Biochemist: Our target is the ferredoxin reductase component of 3-ketosteroid-9-alpha-monooxygenase from Actinomycetes, possibly just one domain: MVVQLDGETHTVSWPRHAKLLDVLLDRGLDAPFSCREGHCGACACTLRRGKVNMEVNDVLEQQDLDEGLILACQSRPETDSVEVTYDE

The starting design is a 63-residue minibinder: QLDIFEIAERYPLDDKGRRSFEEFLEIYNEFRRNPGNYRLYKSLQNAYIIFRRYLERFLAALQ

In silico complex, binder last:
């Protein structure tokens, strides 16, 4: 997968069972978060390519989802190729 | 100019909105105690944007 964070682009491996936030933090990236439970917006980022599944989403509404917003703490990849950005 | 603190106090938000605001407040207070923490700053920006988006839709629906 590809992630843009703080003006830099990173290529990381994202297994189907893993949450995006956990992958980023395990790689040592300084990704934003707070609750890690799907009811705050602190871990939000924008999906540019691919599809994800969110386990819990108590904060993003349909208009947010239509604009590509996802919760990194709750997202697993649905496609082999995924791109996200925190810089929008 | 949208004052999210005044509006959140004045209007009867639903459970989703109140939780979103309370989570934002927790991050805001943590950041104030540790303003050099860039991760907290980024977390605060995201929580603010998501709550602001909710609030704008909530207010529009009152019309």
């Amino acid at each position: 997968m590809v992630v843009q964070l703080d003006g830099e682009t990173h290529t990381v491996s994202w297994p189907r069972h893993a949450k995006l936030l956990d992958v980023l933090l395990d790689r040592g990236l300084d990704a934003p978060f707070s609750c890690r439970e799907g009811h705050c917006g602190a871990c939000a980022c924008t999906l540019r390519r691919g599809k994800v599944n969110m386990e819990v989403n108590d904060v993003l509404e349909q208009q947010d989802l239509d604009e590509g917003l996802i919760l990194a703490c709750q997202s697993r990849p649905e496609t082999d190729s995924v791109e996200v950005t925190y810089d929008e | 100019q949208l004052d999210i603190f005044e509006i959140a106090e004045r209007y009867p938000l639903d459970d989703k909105g109140r939780r979103s605001f309370e989570e934002f407040l927790e991050i805001y207070n943590e950041f104030r105690r540790n303003p050099g923490n860039y991760r907290l700053y980024k977390s605060l920006q995201n929580a603010y944007i998501i709550f602001r988006r909710y609030l704008e839709r909530f207010l529009a629906a009152l019309q």

How does it sit?

Structural biologist: The structures and binding outcomes here are all computed, not measured. Binder helix 3 supplies most of the interface: its Arg39, Ser43 and Asn46 hydrogen-bond to target backbone, Ile50 rests against target Ala44 and Leu60, and Arg53 and Arg57 meet an acidic patch of target Glu61, Asp64 and Glu67. From helix 2, Lys16 pairs with target Glu61, and Glu23 bonds to target His39.

Biochemist: Do R19L and A47Y make the binder stick better?

Structural biologist: No, predicted binding is much worse. Binder Arg19 lay against target His39, while Ala47 grazed target Gly41 and Ala42. Tyrosine may be too bulky there, but no reliable pose emerges to show it.

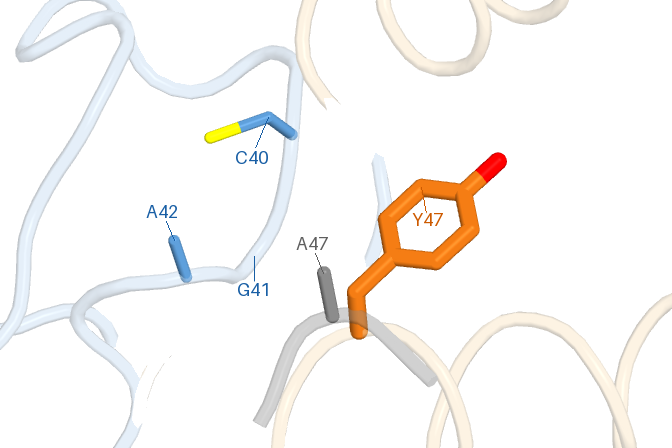
A47Y near target Cys40, Gly41 and Ala42, with the old side chain gray, the new one orange and target residues blue. These views use one predicted model apiece and draw its polar contacts as dashes; a bond that most other predictions lack is treated as absent in the text.

Biochemist: How does R39Y with N46H and R53Y fare against the parent sequence, our best so far?

Structural biologist: Far worse in the prediction, with no dependable placement. The original residues bonded to the backbone of target Phe33, Ala42 and Ala44 and paired with Asp64 and Glu67. Rings probably cannot reproduce that geometry and charge.

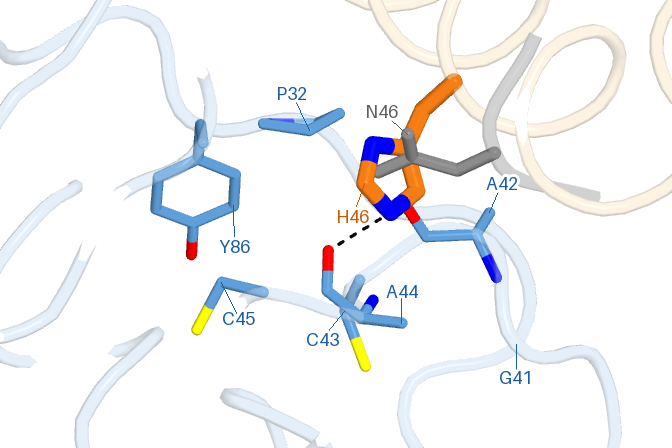
N46H beside target Ala42, Cys43 and Ala44.

Biochemist: Is complex formation favoured or disfavoured by S43A and Y54F?

Structural biologist: Neither; it is predicted to be about the same, so the parent sequence stays. Binder Ala43 gives up serine's bond to target Phe33, while Phe54 leans more on target Glu61. That hydrogen bond seems dispensable.

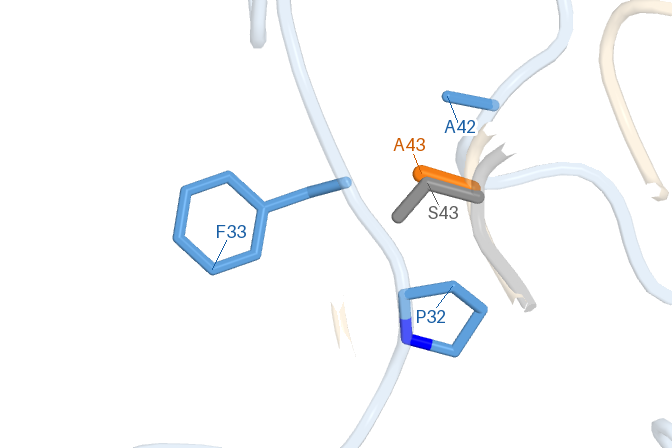
S43A beside target Pro32, Phe33 and Ala42.

Biochemist: Do E23R, N46D and R53N improve binding?

Structural biologist: No, they make modelled binding much worse and leave the pose uncertain. Binder Glu23 bonded to target His39, Asn46 to target backbone, and Arg53 to target Asp64 and Glu67. Each replacement alters charge, and the latter two plausibly suit this acidic surface poorly.

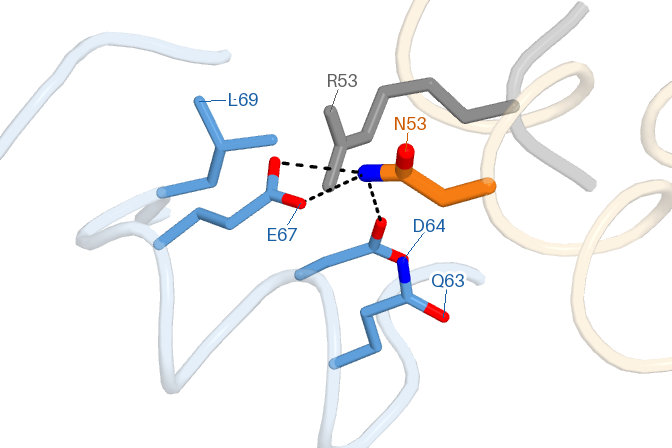
R53N near target Asp64, Glu67 and Leu69.

Biochemist: How does Y38R with S43M compare?

Structural biologist: It is expected to fare far worse. Binder Tyr38 bonded to target Asp6, and Ser43 to target Phe33. Methionine may crowd that close approach, although the new contacts cannot be assigned.

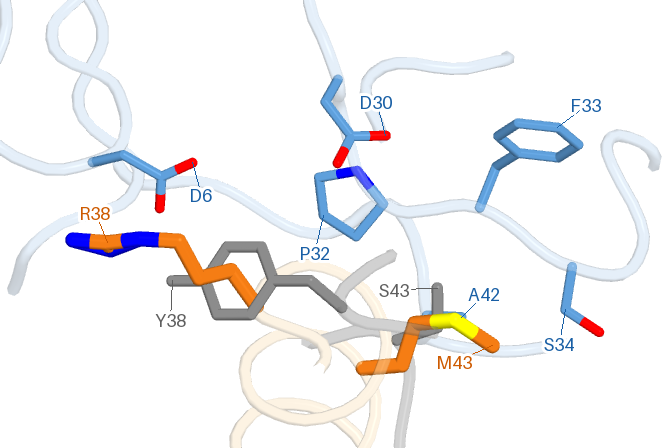
S43M and Y38R near target Asp6, Pro32 and Phe33.

Biochemist: Do R39H, K42R and R57N favour the complex?

Structural biologist: It is strongly disfavoured in the model, without a trustworthy pose. Binder Arg39 and Lys42 lay along target Asp30 to Phe33, and Arg57 paired with target Glu61 and Asp64. Losing reach and positive charge could both matter.

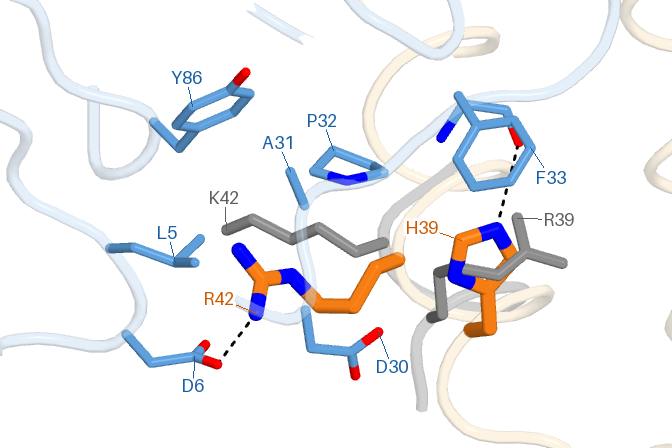
R39H and K42R near target Asp30, Pro32 and Phe33.

Biochemist: Does the binder hold better with K16E and Y38N?

Structural biologist: No, computed binding falls sharply. Binder Asn38 still bonds to target Asp6, without tyrosine's packing. Position 16 exchanges a salt bridge to target Glu61 for a negative charge near target Asp58, which probably repels it.

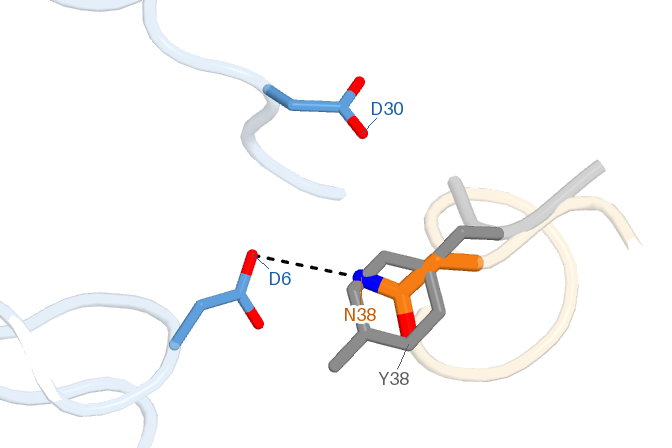
Y38N beside target Asp6 and Asp30.

Biochemist: How does the step with S20M and S43A fare?

Structural biologist: Far better by prediction, and it becomes the parent sequence. Binder Ser20 only brushed target Val59; methionine settles against it, as Lys16 and Ile50 now do. Ala43 again loses the bond to target Phe33. Covering the hydrophobic valine is a plausible explanation, though S20M is never tried alone.

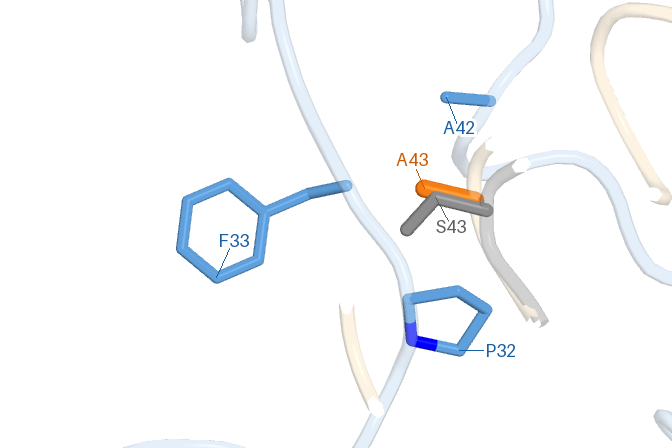
S43A with target Pro32, Phe33 and Ala42.

Biochemist: Is association favoured by R19E, K42R and R57I?

Structural biologist: Heavily disfavoured, the model suggests. Binder Arg19, which in this parent pairs with target Asp58, becomes a like charge beside it. Ile57 forfeits salt bridges to target Glu61 and Asp64. Arg42 trades target Asp30 for Asp87 and reaches Tyr86, apparently without compensating.

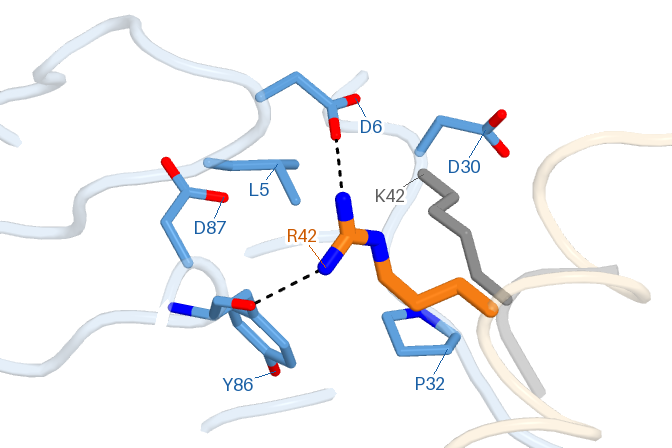
K42R among target Asp6, Asp30, Tyr86 and Asp87.

Biochemist: Do R18Q, Y38S and I49M strengthen binding?

Structural biologist: No, predicted binding stays roughly where it was, and they are not kept. Binder position 38 switches its hydrogen bond from target Asp6 to Asp30, Met49 reaches target Leu69, and position 18 has no lasting contact either way.

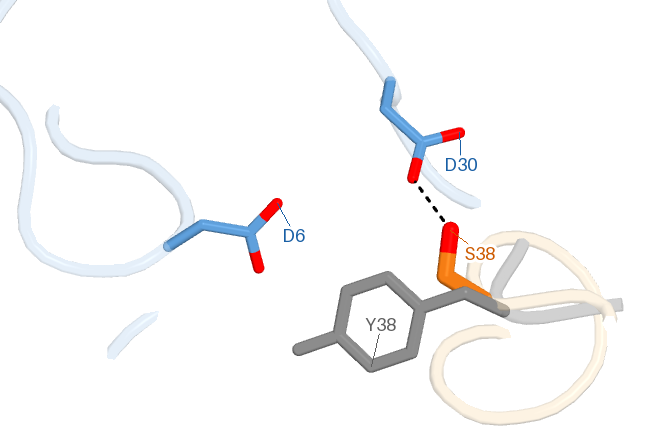
Y38S near target Asp6 and Asp30.

Biochemist: How do A43S, N46L and R57Y fare together?

Structural biologist: Much worse, as modelled. Binder Ser43 regains its bond to target Phe33, but leucine's side chain cannot make Asn46's bonds to target Ala42 and Ala44. Tyr57 hydrogen-bonds to target Asp64, probably a poor substitute for arginine's salt bridges.

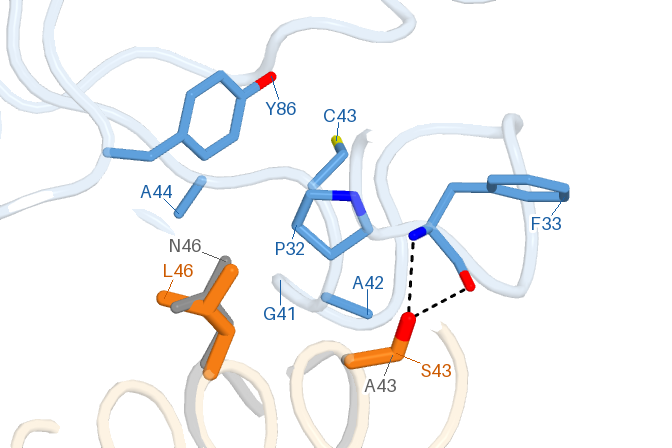
N46L and A43S near target Phe33, Ala42 and Ala44.

Biochemist: Is the complex favoured by R39K and A47I?

Structural biologist: It is predicted to be strongly disfavoured. Binder Lys39 still touches target Phe33 but lacks arginine's backbone bond. Ile47 presses on target Cys40 and Ala42, which alanine only skimmed, and binder Glu23 loses its bond to target His39, suggesting a shifted fit.

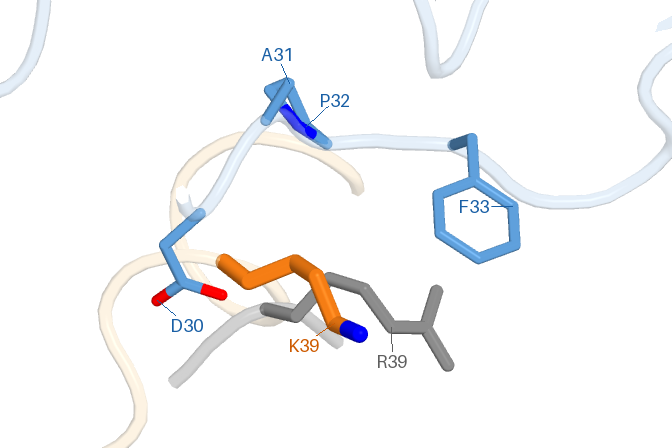
R39K along target Asp30, Ala31, Pro32 and Phe33.

Biochemist: Do K16D, K42N and R57I help it stick?

Structural biologist: No, expected binding is far weaker. Salt bridges to target Asp6, Asp30, Glu61 and Asp64 disappear at these positions, and binder Asp16 sits near target Asp58. Asn42 manages a hydrogen bond to target Asp6, but the charge match looks much poorer.

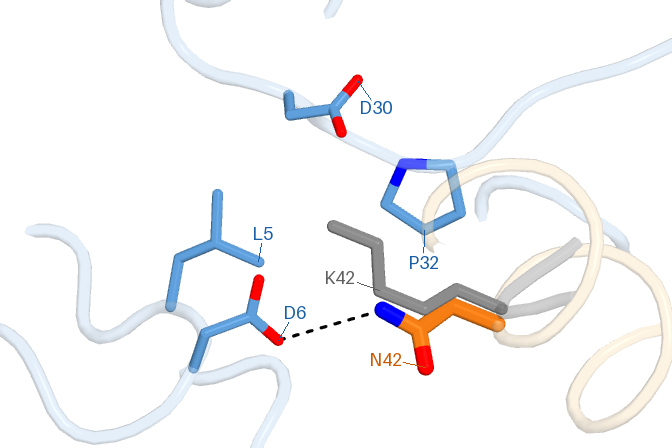
K42N near target Asp6, Asp30 and Pro32.

Biochemist: How does R19E with N46D and I50W perform?

Structural biologist: Far worse computationally, with no convincing pose. Binder Arg19 paired with target Asp58, Asn46 bonded to target backbone, and Ile50 nestled among target Ala44, Val59 and Leu60. Aspartate lacks asparagine's hydrogen-bond donor, and tryptophan may overfill isoleucine's place.

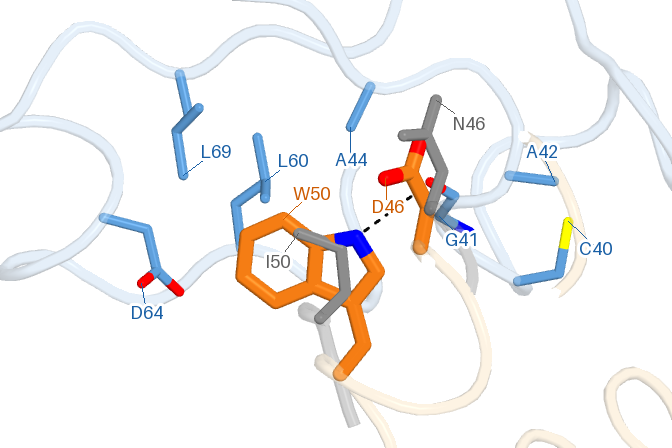
I50W and N46D near target Ala42, Ala44 and Leu60.

Biochemist: Do Y28E, Y38S and F51L favour complex formation?

Structural biologist: Yes, the prediction favours it, and this becomes the parent sequence. Binder Ser38 again bonds to target Asp30 instead of Asp6, and Tyr54 gains packing against target Glu61. Positions 28 and 51 have no persistent contact before or after, so the contacts do not clearly explain the gain.

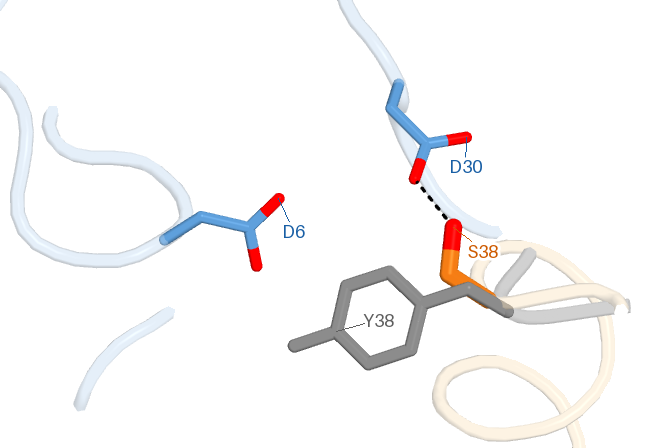
Y38S with target Asp6 and Asp30.

Biochemist: Is binding better with R19N, A43L and R53Y?

Structural biologist: No, it is predicted to be much worse, with the placement unresolved. Binder Arg19 only grazed target Asp58 in this parent. Leucine may not fit where Ala43 skimmed target Pro32 and Phe33, and tyrosine cannot keep Arg53's salt bridges.

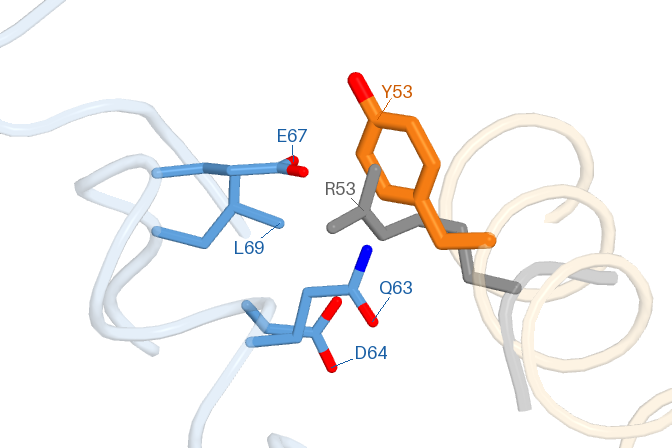
R53Y near target Asp64, Glu67 and Leu69.

Biochemist: How does E23A with R57K fare?

Structural biologist: Far worse in the model. Binder Ala23 still touches target Cys40 but loses the bond to His39. Lys57 pairs with target Glu61 but not Asp64, so charge alone may not replace arginine's broad guanidinium group.

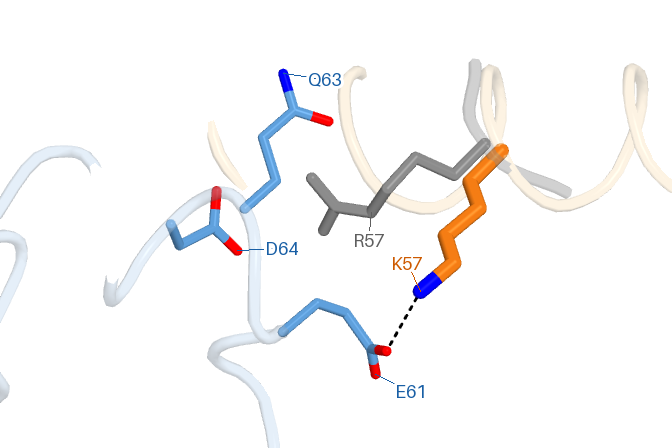
R57K beside target Glu61, Gln63 and Asp64.

Biochemist: Which design comes out best?

Structural biologist: The one carrying S20M, Y28E, Y38S, S43A and F51L, with a confidently modelled interface and far better predicted binding than the start: QLDIFEIAERYPLDDKGRRMFEEFLEIENEFRRNPGNSRLYKALQNAYIILRRYLERFLAALQ

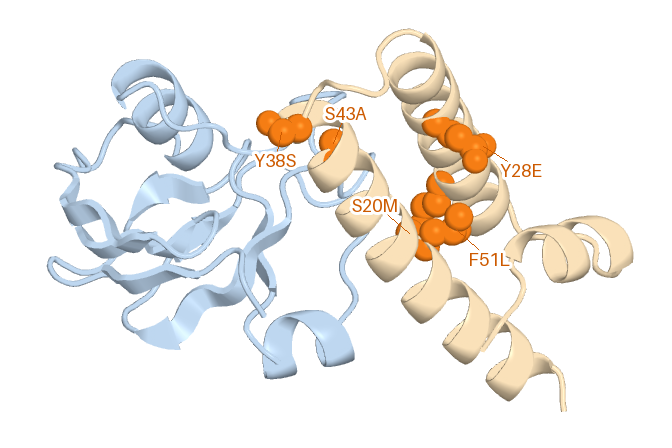
The final complex, with the target pale blue, the binder pale orange and side chains differing from the start as orange spheres.

Biochemist: What does this target want from a binder?

Structural biologist: Replacements came in groups, so individual preferences are inferred. The predictions favour positive binder residues facing the target's acids: Lys16, Lys42, Arg53 and Arg57. They favour hydrogen bonds from Arg39 and Asn46 to target backbone and from Glu23 to target His39. Hydrophobic Met20 and Ile50 cover target Val59, while Ile27 meets target Ser34 and Cys40. On the binder, position 38 accepts tyrosine or serine, and 43 and 47 seem best kept small. The predictions argue against acids at 16, 19 or 46, a bulky ring at 50, and giving up the arginines of helix 3's interface.